# Interface edits in a nanobody against a Tepidibacillus ArsR-type protein

The target is an HTH arsR-type domain-containing protein from Tepidibacillus.

Target sequence: MNEIEKQAEILKILGDKTRLTIFSLLKVRELCVCELTDLLDVSQPAISQHLRKLKLLNLVKERKVGQWVHYSIRKPNEDELLLKSIIDHLPDMTSMIMILDQGKSCNFSEAKK

Starting nanobody, numbered sequentially along the chain: QVQLQESGGGLVQPGGSLRLSCTASESISNLMVMGWYRQISGKERELVARILLLFGKLDYSDSVKGRFTITRDNTKNTVYLQMNSLKRGDTAVYYCNAIKSTPRPSENIWGQGTQVTVSS

Structure prediction before any mutation:
Amino acid sequence: MNEIEKQAEILKILGDKTRLTIFSLLKVRELCVCELTDLLDVSQPAISQHLRKLKLLNLVKERKVGQWVHYSIRKPNEDELLLKSIIDHLPDMTSMIMILDQGKSCNFSEAKK
Amino acid sequence: QVQLQESGGGLVQPGGSLRLSCTASESISNLMVMGWYRQISGKERELVARILLLFGKLDYSDSVKGRFTITRDNTKNTVYLQMNSLKRGDTAVYYCNAIKSTPRPSENIWGQGTQVTVSS
Repeated sequence: MNEIEKQAEILKILGDKTRLTIFSLLKVRELCVCELTDLLDVSQPAISQHLRKLKLLNLVKERKVGQWVHYSIRKPNEDELLLKSIIDHLPDMTSMIMILDQGKSCNFSEAKK
Repeated sequence: QVQLQESGGGLVQPGGSLRLSCTASESISNLMVMGWYRQISGKERELVARILLLFGKLDYSDSVKGRFTITRDNTKNTVYLQMNSLKRGDTAVYYCNAIKSTPRPSENIWGQGTQVTVSS
């Protein structure tokens, strides 16, 4: 894939409001699908589809712990200047993540894996 | 910085209703979250209700589900909390909260609080 094709695909995949929001949340910390579903008014199957599209472009990585899958942003290589710039300019979602963790948004039914 | 102005608190009998308003100093379309917390005397501040504005997701604490309704009016930059079937246990200071997320450090903004007292 030439450089134009690589950049076009990154911009196309991240040009979705929901996927960019997921990507911005994952910049703050590793999250599982249930945590993303708790933050977004988007069904769990739709969240999973967004994550698969991000994974196909190697924008996120999975870490399986038992039956849980955790997602995080893959760190760009030094040559991936567009991706590094996108990540650097994402909105800071720290306060949004902290609100999720403070209240009753996390419960023990989500801990079932 | 975003400023929040609350109104609508007061004294009401058990079973009564109140509507709280929170007006933001800028368009609420620029905000990620708006909502209400409360502090019951002697307790820590707790979530009451919030709107995750980007997708319209509504979160309610279990203690208020079915009784309280959060809504928004984008043209007035205002979020409302309709409180029905009020109980003495709902007596608290109610705080408006907003979160603005930009590439700069995110802002977590609080109003000054408005007293709600449920007493016969």

Every structure and outcome here is predicted, and none comes from measurement.

## Trial 1

The binder's CDR3 receives I to R at position 99 and N to L at position 108. Binder I99 rests against target S95 and I99, while N108 only grazes S95. The variant is predicted to bind far worse. It has no reliable placement on the target, possibly because arginine brings charge into a largely nonpolar contact.

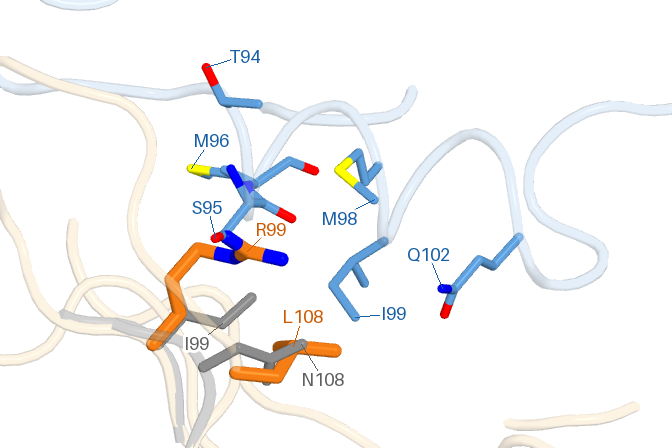
I to R at position 99 and N to L at position 108, overlaid on the parent pose, with old side chains gray, new ones orange and target residues, including S95 and I99, blue. The close-ups each come from a single predicted structure, whose polar contacts are dashed; the text counts only contacts that most of the models share.

## Trial 2

The edits are L to V at position 52, which contacts target L39, and R to S at position 104, which brushes target D92. Together they are expected to reduce affinity sharply. The pose becomes uncertain, and the shorter valine may fail to reach L39.

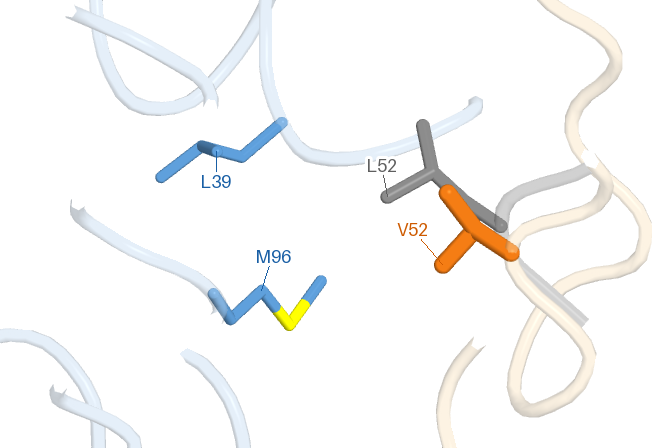
L to V at position 52, near target L39 and M96.

## Trial 3

E to T at position 107 and N to V at position 108 replace residues that only skim target S95. Predicted affinity is about unchanged, and the parent sequence stays. T107 makes no stable contact and V108 remains marginal, suggesting peripheral roles. Elsewhere, binder L52 and K57 gain contacts with target M96 and L39, respectively, while binder L54 loses its backbone hydrogen bond to target K17 and its packing against T21.

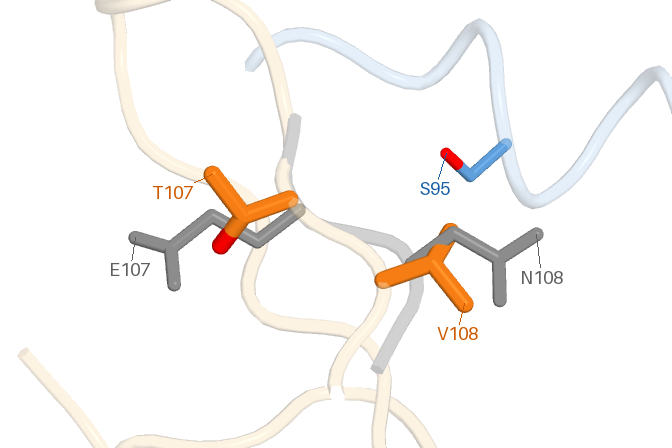
E to T at position 107 and N to V at position 108, beside target S95.

## Trial 4

This trial pairs L to F at position 52 with E to T at position 107. L52, in CDR2, touches target L39, and E107 grazes target S95. The pair is expected to enhance affinity and enters the parent sequence. F52 lies against target M96 and I99, while binder L54 loses the same contacts as in trial 3. The larger ring may fill this hydrophobic patch better, although neither edit is tested alone.

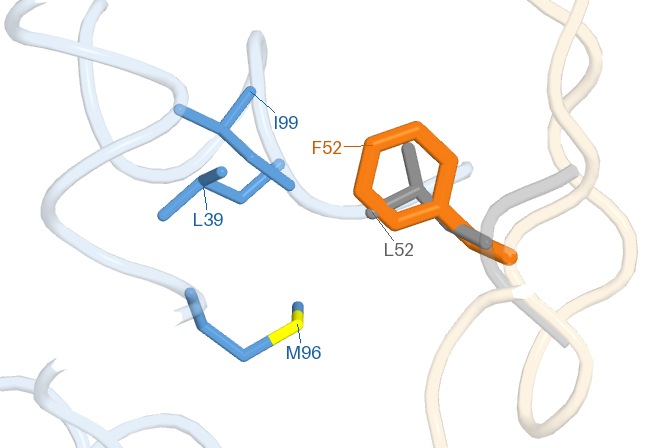
L to F at position 52, among target L39, M96 and I99.

## Trial 5

CDR2 receives R to F at position 50 and K to I at position 57. R50 contacts target I99, while K57 hydrogen-bonds to the target D38 backbone and touches L40 and D41. These edits are expected to hurt greatly. No dependable pose emerges, and isoleucine's inability to supply lysine's hydrogen bond may contribute.

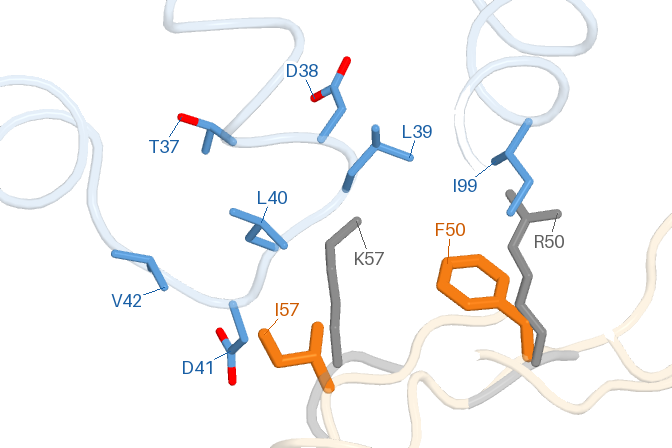
R to F at position 50 and K to I at position 57, overlaid on the parent pose near target D38, D41 and I99.

## Trial 6

The edits are F to Y at position 55 and T to A at position 102. F55 nestles among target K17, T18, T21 and L40, and T102 shares a backbone hydrogen bond with target D92. The result is predicted to bind much worse, with no settled pose. Alanine retains the backbone groups, so a poorly accommodated tyrosine hydroxyl is one possible cause.

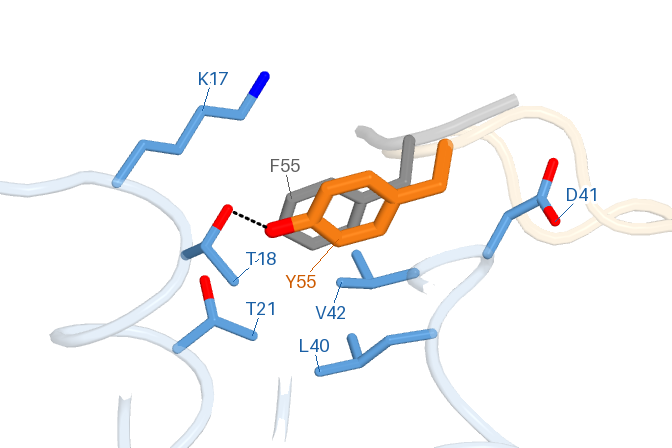
F to Y at position 55, among target K17, T18, T21 and L40.

## Trial 7

S to M at position 101 accompanies P to H at position 105. S101 hydrogen-bonds to the backbone of target D92, a residue P105 scarcely reaches. The combination is expected to reduce affinity greatly. M101 instead meets target M93 and M96, and H105 stays peripheral. Binder V33 loses contact with M96, while binder L54 regains its bond to target K17. The new packing may not compensate for the lost serine bond.

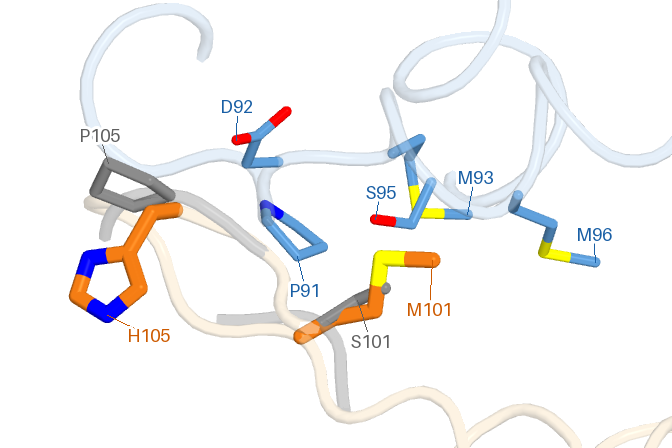
S to M at position 101 and P to H at position 105, near target D92, M93 and M96.

## Trial 8

F to N at position 55 replaces the ring beside target K17, T18, T21 and L40. S to R at position 106 replaces a residue hydrogen-bonded to target D92 and S95. The variant is predicted to bind far worse. Its placement is unresolved, perhaps because asparagine covers less surface and arginine crowds a close polar contact.

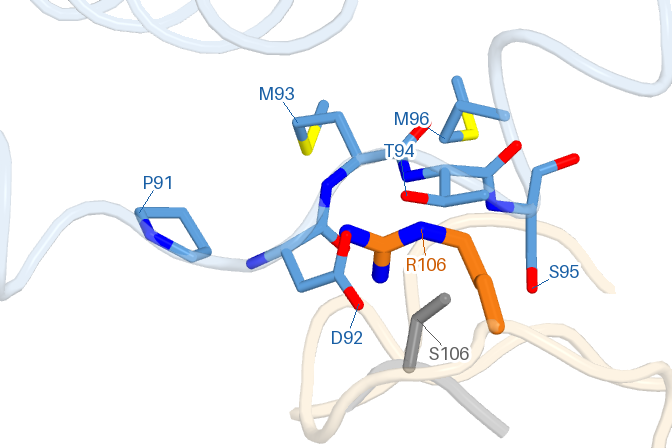
S to R at position 106, overlaid on the parent pose near target D92 and S95.

## Trial 9

The edits are L to E at position 54, which leans on target K17, and T to S at position 107, at the fringe of target S95. They are expected to hurt severely. No reliable complex results, despite the possibility of a salt bridge. Leucine may be better suited to the hydrocarbon portion of K17.

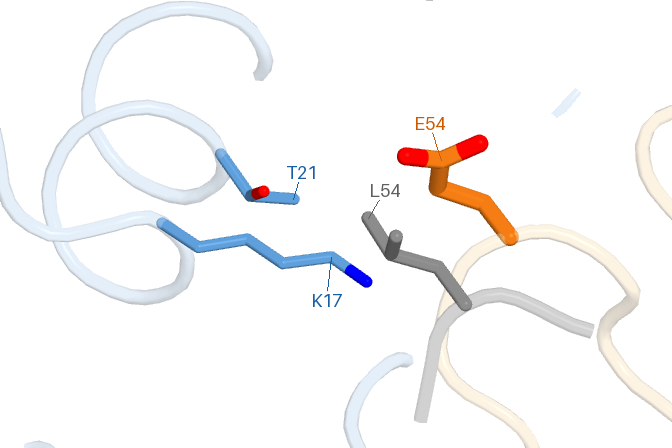
L to E at position 54, beside target K17 and T21.

## Trial 10

L to Q at position 54 and S to T at position 106 alter the packing against target K17 and the hydrogen-bonding site at target D92 and S95. This pair is expected to reduce affinity steeply, leaving no clear pose. Either glutamine's polarity or threonine's extra methyl group could be responsible.

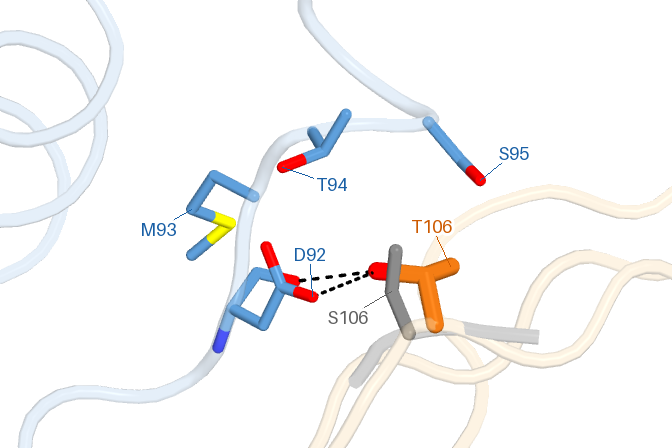
S to T at position 106, near target D92, T94 and S95.

## Trial 11

F to P at position 52 comes with R to H at position 104. F52 covers target M96 and I99, whereas R104 only brushes target D92. The design is predicted to bind much worse and cannot be placed reliably. Proline removes the aromatic surface and may distort CDR2.

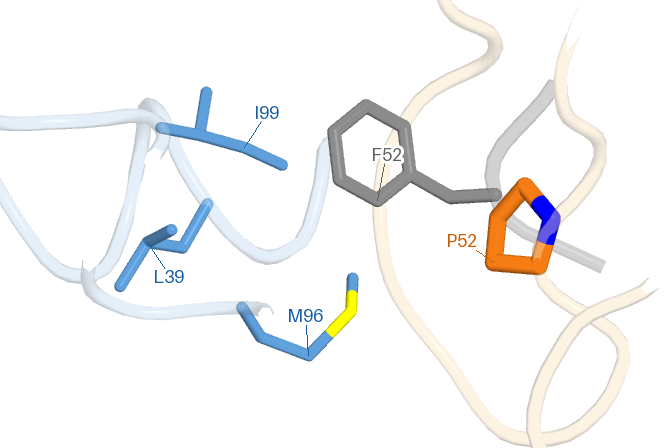
F to P at position 52, near target L39, M96 and I99.

## Trial 12

The edits are F to M at position 55, against the target patch around T18 and L40, and S to V at position 101, bonded to the target D92 backbone. Together they are expected to hurt badly. The pose is uncertain, plausibly because both a flat ring and a hydrogen-bonding hydroxyl disappear.

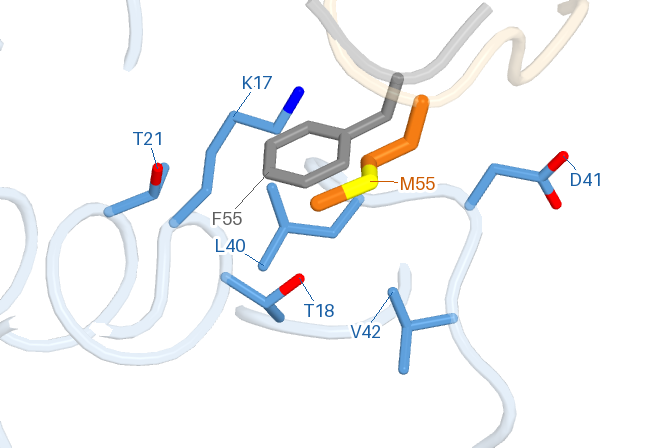
F to M at position 55, among target K17, T18, T21 and L40.

## Trial 13

F to Y at position 52 and S to E at position 106 change the residue touching target M96 and I99 and the one bonded to target D92 and S95. The variant is predicted to bind far worse, without a trustworthy pose. Tyrosine's hydroxyl may suit the hydrophobic patch poorly, and glutamate may be too large or repelled by D92.

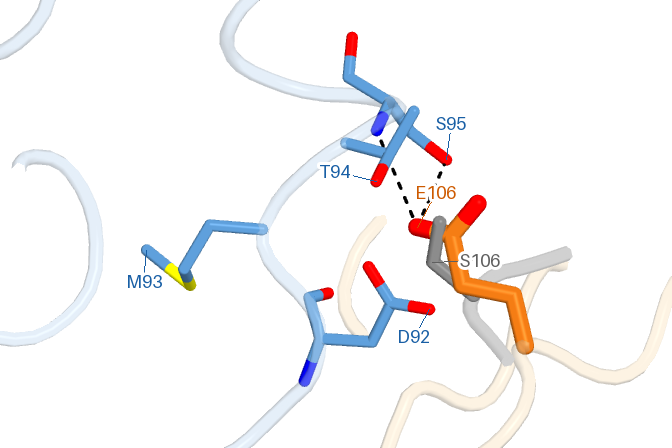
S to E at position 106, near target D92 and S95.

## Trial 14

CDR3 receives P to V at position 103, which contacts target H89, and P to R at position 105, which skims target D92. The edits are expected to help, and both join the parent sequence. V103 keeps the H89 contact, R105 remains marginal, and binder I99 now reaches target M96. Removing two prolines may let the loop settle more favorably.

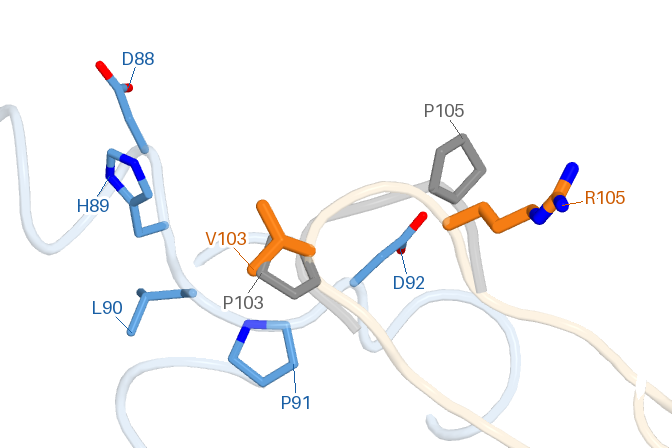
P to V at position 103 and P to R at position 105, near target H89 and D92.

## Trial 15

This trial combines F to M at position 55 with S to N at position 106. F55 touches target K17, T18, T21 and L40, while S106 bonds to target D92 and S95 and touches T94. The combination is expected to reduce affinity greatly.

M55 retains only K17 and T18. N106 bonds to D92 and S95, but the bonds involving backbone atoms disappear. Binder L54 gains contact with target T21, and binder I99 loses target M96. Reduced coverage and a looser CDR3 fit may both contribute.

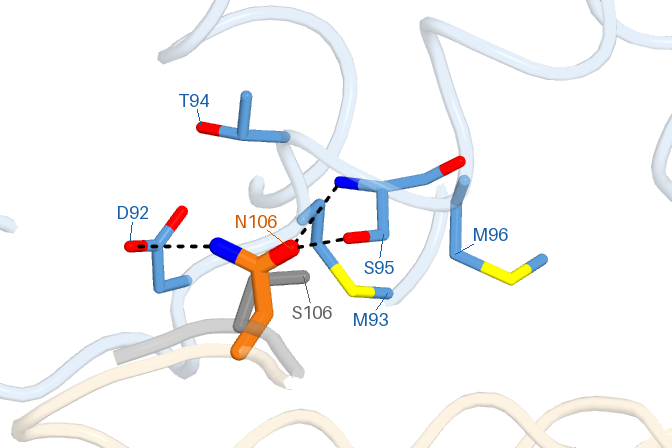
S to N at position 106, near target D92, T94 and S95.

## Trial 16

R to E at position 105 and T to S at position 107 replace residues that lightly touch target D92 and S95, respectively. The variant is predicted to bind better and becomes the parent sequence. Both new residues remain peripheral, so their own contacts do not explain the gain. Binder S106 trades its backbone bond to D92 for one to S95 and adds a bond to the target T94 backbone, suggesting an indirect adjustment of the loop.

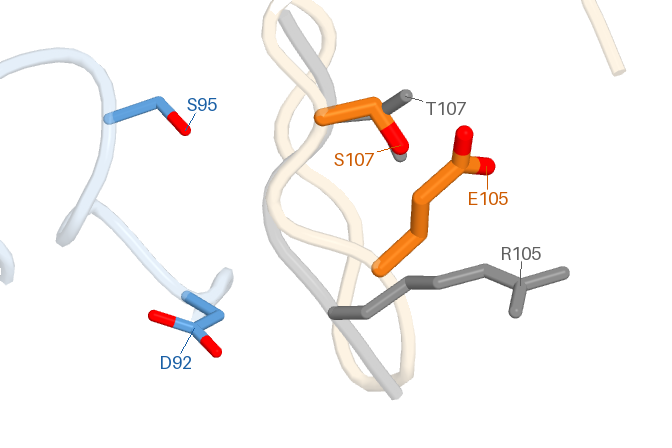
R to E at position 105 and T to S at position 107, beside target D92 and S95.

## The final design and what the predictions favor

The best design carries F52, V103, E105 and S107. It is predicted to bind far better than the starting nanobody, and its interface is modelled with confidence.

Final sequence: QVQLQESGGGLVQPGGSLRLSCTASESISNLMVMGWYRQISGKERELVARIFLLFGKLDYSDSVKGRFTITRDNTKNTVYLQMNSLKRGDTAVYYCNAIKSTVRESSNIWGQGTQVTVSS

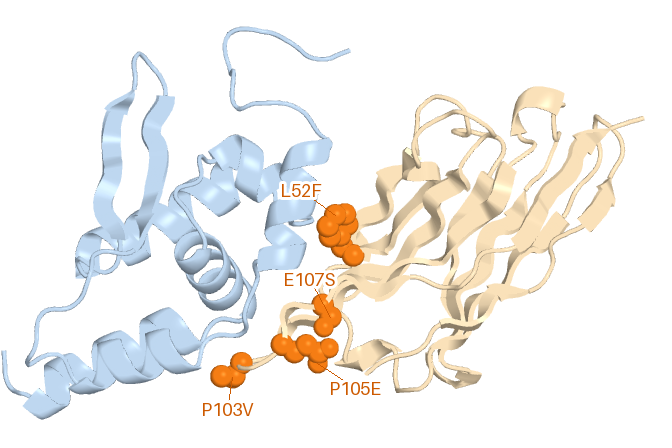
The final complex, with the target pale blue, the binder pale orange and side chains that differ from the start as orange spheres.

In CDR2, the predictions favor nonpolar packing: F52 against target L39, M96 and I99, L54 against target K17, and F55 against target K17, T18, T21 and L40. They also favor retaining the long basic pair of R50, bonded to target Q102, and K57, beside target L40 and D41.

In CDR3, they favor hydrophobic I99 against target M96 and I99, and small hydrogen-bonding serines at 101 and 106. With the T102 backbone, these serines hold the target stretch from D92 to S95. Positions 103, 105 and 107 offer room for variation.

Because all edits come in pairs, individual preferences remain inferences. On that basis, the predictions argue against smaller or more polar residues at 52 and 55, polar replacements at 54, charge at 99, and anything larger than serine at 101 or 106.